# Designing a nanobody against glutamate 5-kinase

The target is glutamate 5-kinase, or possibly one domain of it. Its site combines a helical stretch carrying Gly12 and Asn16, strands carrying Thr25, Gln53 and Arg55, and a loop around Thr87.

Target sequence: MGIRDKVQSRLGKAFNTKLSDAVDTFTCSKVTYSGKYNPVTEQYEGEQTVTYQGRGVLFGSYQKDLVKPSDYQADDAKATVLQNEVTAEPQINDVWVTSKGNFKIINIGADPTDSIWKVQLRRA

Starting nanobody: QVQLQESGGGLVQPGGSLRLSCTASESTSSFNALGWYRQISGKERELVARIWVGSGGTDYSDSVKGRFTITRDNTKNTVYLQMNSLKRGDTAVYYCNAMKISGRYTVDIWGQGTQVTVSS

Structure prediction before any mutation:
């Protein structure tokens, strides 16, 4: 078992137990295109709606962070999502529907072990 | 070629119980999630219950919370859905799903579905 698996197992179990009251689920639906822009029709081809879901600790605070993210606002939430507990890779500008409302992804990165998505959320 | 084989569907009276089983043809430890979805006639397929393989964490739709339980037997590569206090609105085709993220790609494996009919 490698370090990524160990991190994901231990943190995932904490999500089930000690952190369970801080865990929320989220859903994102977005439009994607499998084709290229057609300048004759002025439309993208291959339009699809893609939905993904996940869970995590979504509403952490940046207030105690030594270094704030570059596009930071005081009410931004710091979300921690295990990469193996979301059904697609989240992207900047995705909107997550949560129990506390809708939040837009402002920024996203991984931790050094590539175990987590670290997500900056802003109320949409 | 991972295959999912479902069993346990059938006809049951309201208030009754059923247990669905889904057995994978190979180890399920490489998947990110295993779960059950259902398609009620005339509606889109919807999540019923999911188990996250790494942690054992579970998610349920609001319509089944407290009545349905998803469990996994790692040694048998099998996921179960215990359905209690069944209602006519639970009538649907139930599908087993295994999901894996491989880089930027998502791989979904689906079973063929099993009919659950709740009727007196």
């Amino acid at each position: 078992m490698g370090i990524r698996d160990k991190v994901q197992s231990r943190l995932g179990k904490a999500f089930n137990t000690k952190l369970s009251d801080a865990v929320d689920t989220f859903t994102c639906s977005k439009v994607t295109y499998s084709g290229k822009y057609n300048p004759v029709t002025e439309q993208y081809e291959g339009e699809q709606t893609v939905t993904y879901q996940g869970r995590g600790v979504l509403f952490g605070s940046y207030q105690k962070d030594l270094v704030k993210p570059s596009d930071y606002q005081a009410d931004d939430a710091k979300a921690t999502v295990l990469q193996n507990e979301v059904t697609a890779e989240p992207q900047i500008n995705d909107v997550w529907v949560t129990s506390k409302g809708n939040f837009k992804i402002i920024n996203i990165g991984a931790d050094p072990t590539d175990s987590i998505w670290k997500v900056q959320l802003r109320r949409a | 070629q991972v295959q999912l084989q479902e069993s346990g569907g059938g006809l049951v009276q309201p208030g009754g119980s059923l247990r669905l089983s889904c057995t994978a043809s190979e180890s399920t430890s490489s998947f990110n999630a295993l779960g059950w979805y259902r398609q009620i006639s005339g509606k889109e397929r919807e999540l019923v219950a999911r188990i996250w393989v790494g942690s054992g964490g579970t998610d349920y739709s609001d319509s089944v919370k407290g009545r349905f339980t998803i469990t996994r037997d790692n040694t048998k590569n099998t996921v179960y859905l215990q359905m209690n206090s069944l209602k006519r609105g639970d009538t649907a085709v139930y599908y087993c799903n295994a999901m894996k993220i491989s880089g930027r790609y998502t791989v979904d494996i689906w079973g063929q579905g099993t009919q659950v009919t709740v009727s007196s």

Numbering is sequential along each chain, with no antibody scheme. All structures and binding effects here are computed, not measured. Each design makes one change to the reference, the best nanobody so far.

## CDR2, against the helix and strands

What does Gly57→Met do in the binder's CDR2?

Result: Predicted affinity is far lower. Glycine only grazes target Asn16 and Arg55, yet with methionine no reliable pose emerges. A long side chain may not fit here.

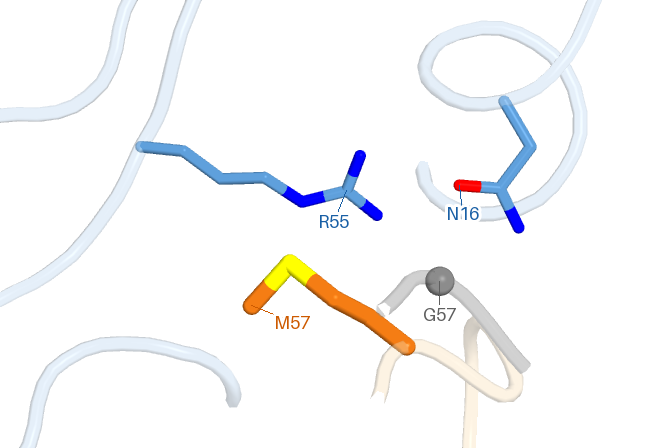
Gly57→Met near target Asn16 and Arg55, with the old side chain gray, the new one orange and target residues blue. Throughout, dashed lines are the polar contacts of just the one model drawn; some don't hold up in repeat predictions, and the text doesn't count them.

How does Gly57→Pro compare?

Result: It too gives far lower predicted affinity, and the binding mode is uncertain. Proline restricts the backbone, whereas glycine permits angles that other residues find costly. The loop may depend on that freedom.

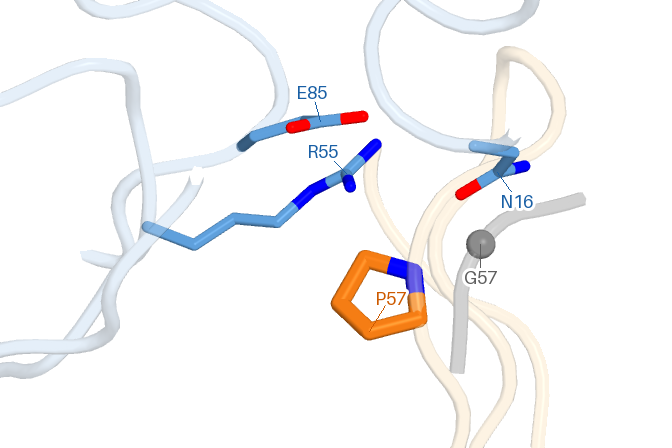
Gly57→Pro near target Asn16, Arg55 and Glu85.

What follows from Ser55→Val in the same loop?

Result: Predicted affinity is much lower. Serine rests against target Gly12, hydrogen-bonds to Arg55 and Glu85, and bonds to Asn16 through its backbone. Valine, branched and lacking a hydroxyl, yields no dependable pose and probably suits this polar spot poorly.

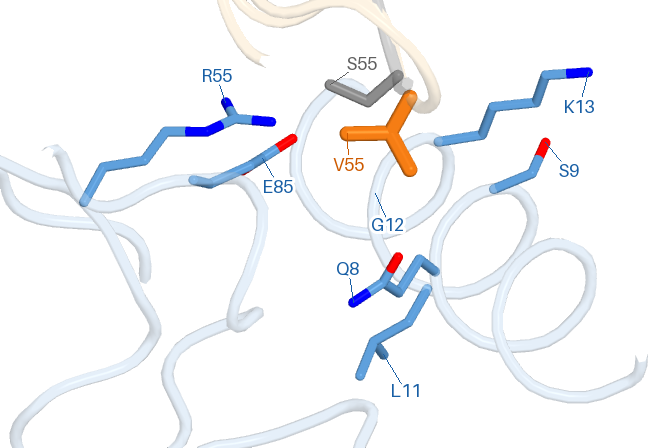
Ser55→Val overlaid on the reference pose, near target Gly12, Arg55 and Glu85.

What about Gly57→Ser?

Result: Again, predicted affinity is far lower. Glycine's light touch on target Asn16 and Arg55 gives way to an unresolved pose. Since serine is small, any side chain may disturb the loop.

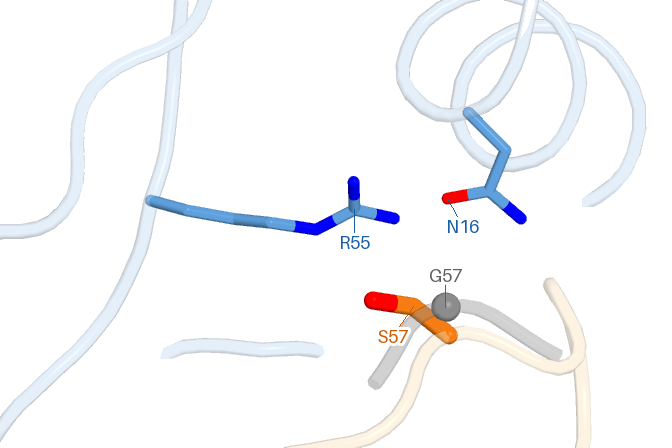
Gly57→Ser near target Asn16 and Arg55.

How does Arg50→Lys fare at the start of CDR2?

Result: Much lower affinity is predicted. Arginine hydrogen-bonds to target Gln53, while the lysine design cannot be placed with confidence. Both are positive, so arginine's reach or flat guanidinium group may matter beyond charge.

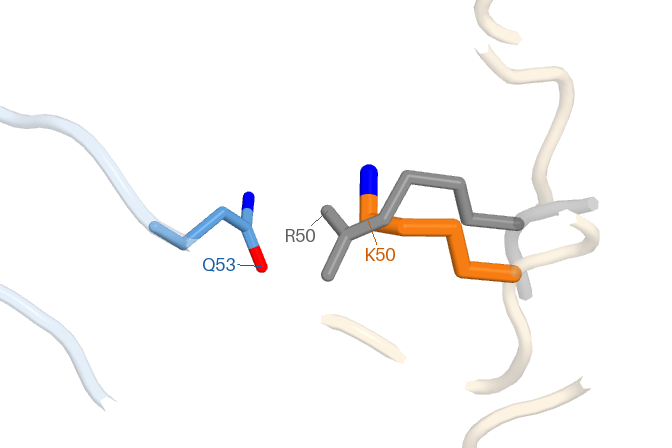
Arg50→Lys near target Gln53.

## CDR1 and CDR2, beside the target loop

What happens with Asn32→His in CDR1?

Result: Predicted affinity is lower. Asparagine only brushes target Asn84, whereas histidine packs against it and hydrogen-bonds to the backbone of Val86.

Meanwhile, binder Trp52 loses its packing on target Arg55, and binder Ser55 loses target Gly12 and its backbone bond to Asn16. Binder Gly56 and Thr58 now bond to that asparagine, and Ser55 packs against target Glu85. This CDR2 rearrangement may cost more than histidine gains.

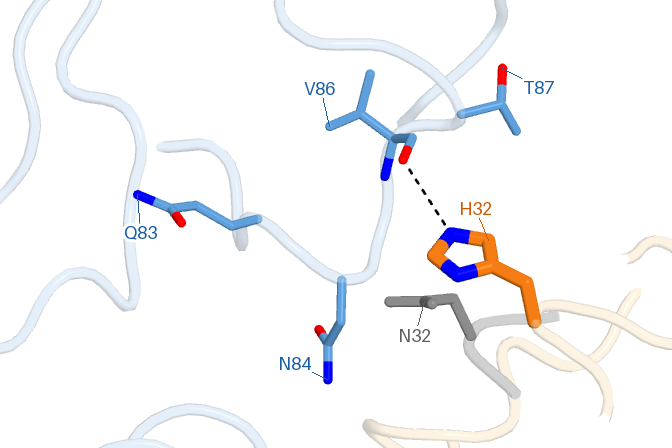
Asn32→His near target Asn84 and Val86.

And Trp52→Leu in CDR2?

Result: This design has far lower predicted affinity. Tryptophan lies across target Gly54, Arg55 and Asn84 through Thr87, bridging strand and loop. Leucine gives no trustworthy pose, presumably because it cannot supply that broad, flat surface.

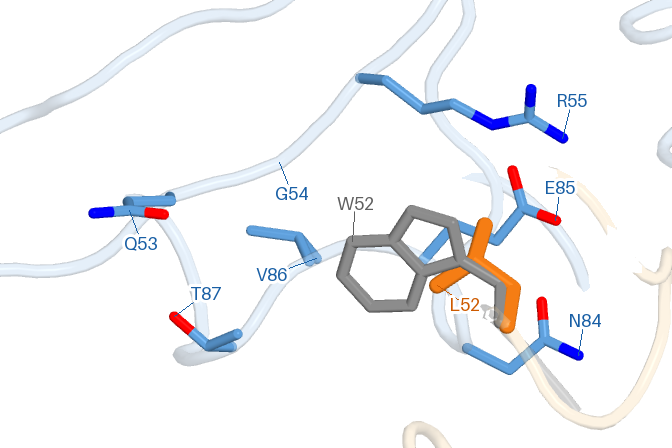
Trp52→Leu overlaid on the reference pose, near target Gly54, Arg55 and Asn84 through Thr87.

## The CDR3 loop

What is the effect of Lys100→Arg?

Result: Predicted affinity is higher, and this design becomes the reference. Neither residue touches the target steadily. Elsewhere, binder Tyr37 in the framework gains a hydrogen bond to target Gln53, and binder Thr106 packs against target Thr87. The benefit seems indirect, perhaps through the way CDR3 settles.

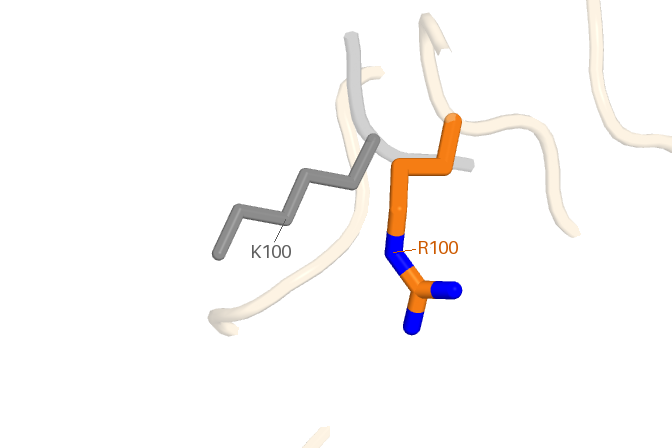
Lys100→Arg, with no target residue near enough to draw.

Next door, what does Ile101→Val do?

Result: Predicted affinity is essentially unchanged, so isoleucine stays. Both side chains pack against target Thr87, and binder Asn32 gains packing on target Asn84. Isoleucine's extra carbon appears to contribute little.

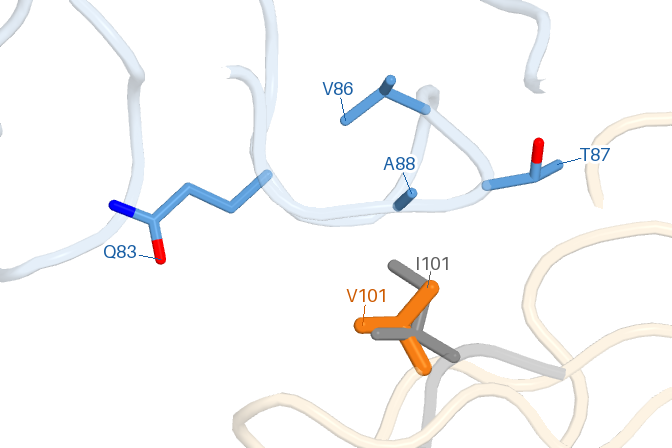
Ile101→Val near target Gln83, Val86, Thr87 and Ala88.

## The CDR2 turn and its flanks

How does the reference respond to Gly56→Leu?

Result: Its predicted affinity is lower. Leucine, like glycine, only skims target Asn16, and binder Thr106 loses its packing on target Thr87. The turn probably gives up flexibility without burying the added hydrophobic surface.

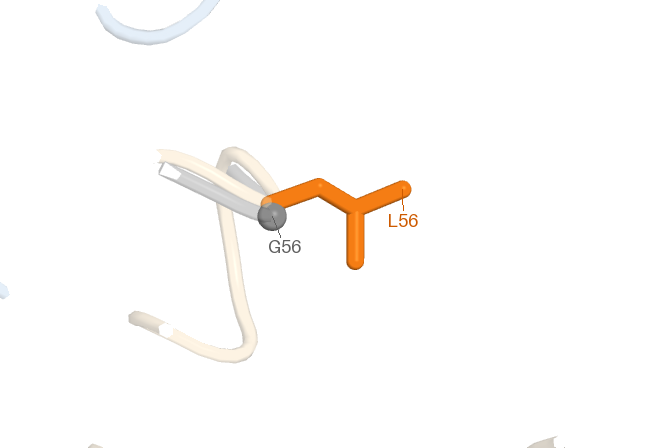
Gly56→Leu, with no target residue within drawing range.

What does Gly57→Asn bring?

Result: Predicted affinity is far lower, with no credible pose to replace glycine's marginal approach to target Asn16 and Arg55. Asparagine often stands in for glycine in turns, so this strengthens the inference that the position needs either glycine's full freedom or its lack of bulk.

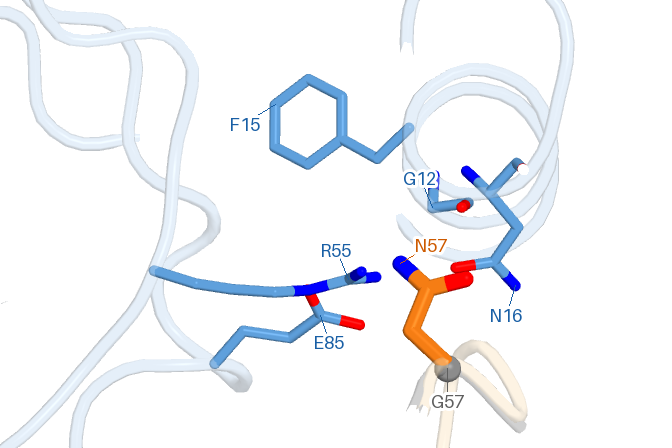
Gly57→Asn overlaid on the reference pose, near target Phe15, Asn16 and Arg55.

Where does Ser55→His lead?

Result: To much lower predicted affinity. Serine's contacts with the target's helix, Arg55 and Glu85 give way to an uncertain pose. Histidine can hydrogen-bond, so taken with valine it suggests that small size matters here.

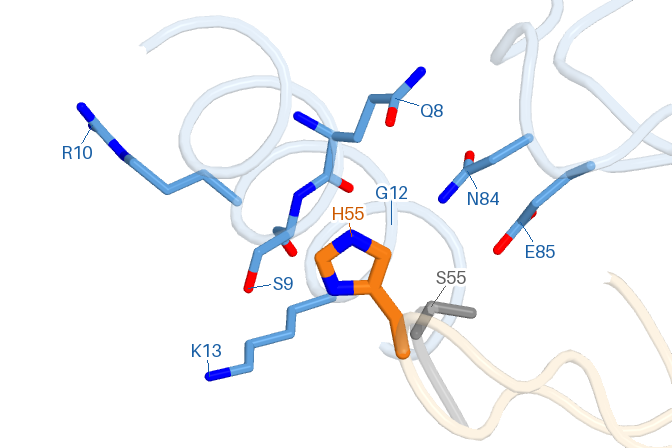
Ser55→His overlaid on the reference pose, near target Gly12, Asn84 and Glu85.

What comes of Trp52→Arg?

Result: Far lower affinity is predicted. The nanobody docks differently, and tryptophan's packing across strand and loop is gone. Arginine instead hydrogen-bonds to the backbone of target Gln83, close to the like charge of target Arg4. A flexible, charged chain appears a poor substitute for the aromatic ring.

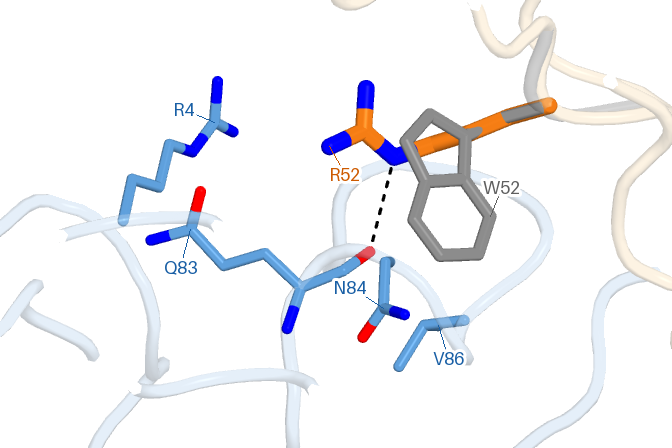
Trp52→Arg near target Arg4, Gln83 and Asn84, with the reference overlaid on this design's pose.

What about Asp59→Asn at the end of CDR2?

Result: Predicted affinity is much lower. Aspartate packs against target Thr25, while the similarly shaped asparagine leaves the pose in doubt. That packing does not explain the loss. The negative charge may matter, perhaps because target Arg55 is nearby.

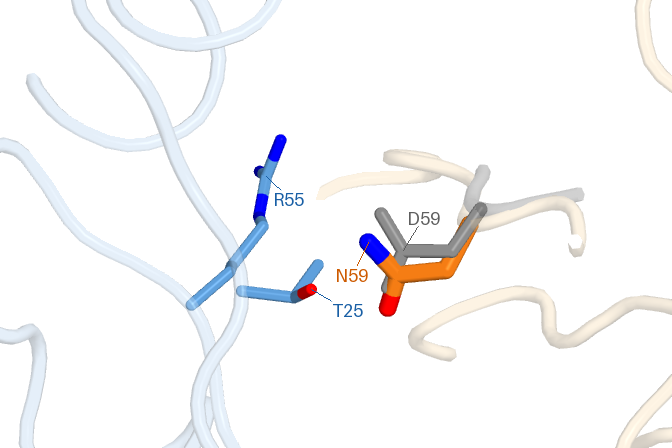
Asp59→Asn near target Thr25 and Arg55.

How does Arg50→Trp perform?

Result: Its predicted affinity is far lower. Arginine bonds to target Gln53, but tryptophan produces no convincing complex. Neither lysine's charge nor tryptophan's flat ring suffices, suggesting a need for arginine's combination of shape and charge.

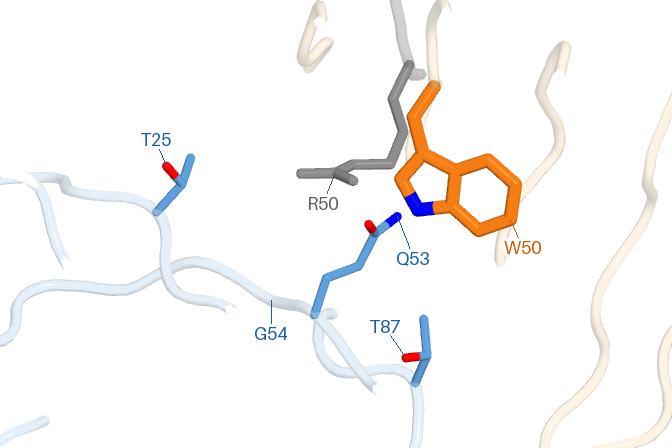
Arg50→Trp near target Thr25, Gln53, Gly54 and Thr87.

## Around the target's Gln83 to Glu89

What does Ile101→Arg do in CDR3?

Result: Predicted affinity is far higher, making this the new reference. Isoleucine packs only against target Thr87. Arginine keeps that contact, adds packing on Ala88 and Trp117, and hydrogen-bonds to the backbone of Gln83. Its long stem and polar tip apparently offer enough to outweigh the like charge of nearby target Arg4.

Binder Gly103 also forms a backbone-to-backbone bond with target Glu89, while binder Asn32 and Met99 pack against target Asn84 and Gln53, respectively. Binder Tyr37 and Arg50 lose their bonds to that glutamine, so Arg50's bond alone may not explain its sensitivity to change.

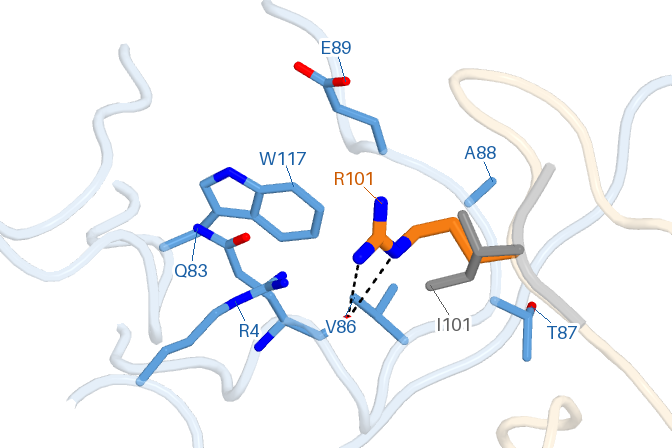
Ile101→Arg near target Arg4, Gln83, Thr87, Ala88 and Trp117.

What happens with Gly54→His in CDR2?

Result: Predicted affinity stays about level, and glycine is retained. Histidine packs against target Asn84, which glycine scarcely reaches. There seems to be room here, but the added contact brings no clear benefit.

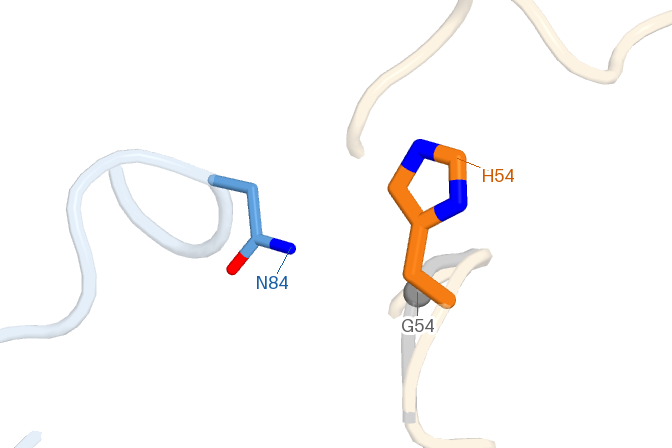
Gly54→His near target Asn84.

And Trp52→Val?

Result: Predicted affinity is far lower, with no well-defined pose. Valine is probably too short to cover target Gly54, Arg55 and Glu85 through Thr87. As with leucine, hydrophobicity alone does not seem to replace tryptophan.

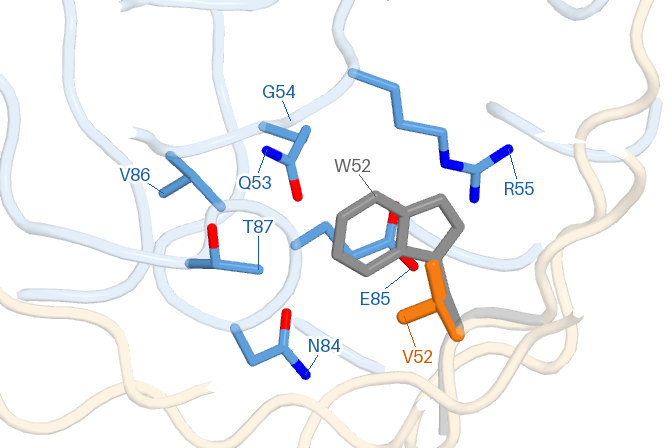
Trp52→Val overlaid on the reference pose, near target Gly54, Arg55 and Glu85 through Thr87.

## The whole interface

The best design carries Lys100→Arg/Ile101→Arg. Its predicted affinity is far higher than that of the starting nanobody, and its interface is modelled with confidence.

Final nanobody: QVQLQESGGGLVQPGGSLRLSCTASESTSSFNALGWYRQISGKERELVARIWVGSGGTDYSDSVKGRFTITRDNTKNTVYLQMNSLKRGDTAVYYCNAMRRSGRYTVDIWGQGTQVTVSS

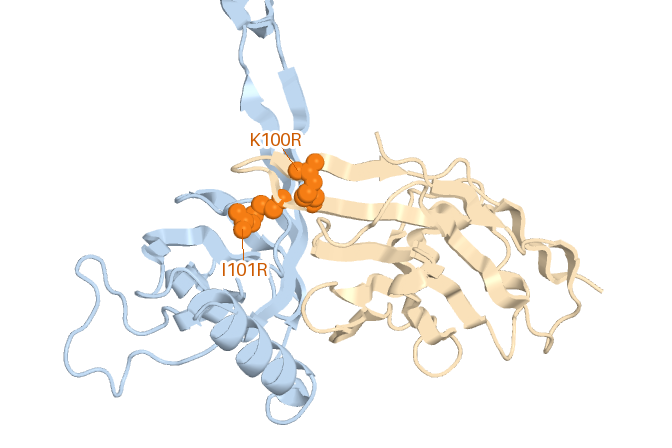
The final complex, with the target pale blue, the binder pale orange and the changed side chains, Arg100 and Arg101, as orange spheres.

In the binder's CDR2, the predictions favor a broad aromatic Trp52 spanning the target's strand and loop, a small hydroxyl-bearing Ser55 beside target Arg55 and Glu85, and glycine at 56 and especially 57. They also favor keeping binder Arg50 and Asp59, where even close chemical relatives fare badly.

In CDR3, they favor arginine at 100, apparently for indirect support, and at 101, where a long side chain can pack against target Thr87, Ala88 and Trp117 and bond to the Gln83 backbone. Binder Met99, Gly103, Arg104, Tyr105 and Thr106 extend the interface, although these designs leave their individual value untested.

The predictions argue against adding bulk at binder positions 55 to 57, replacing the ring at 52, neutralizing Asp59, or placing histidine at 32, where new local contacts come with a disturbed CDR2.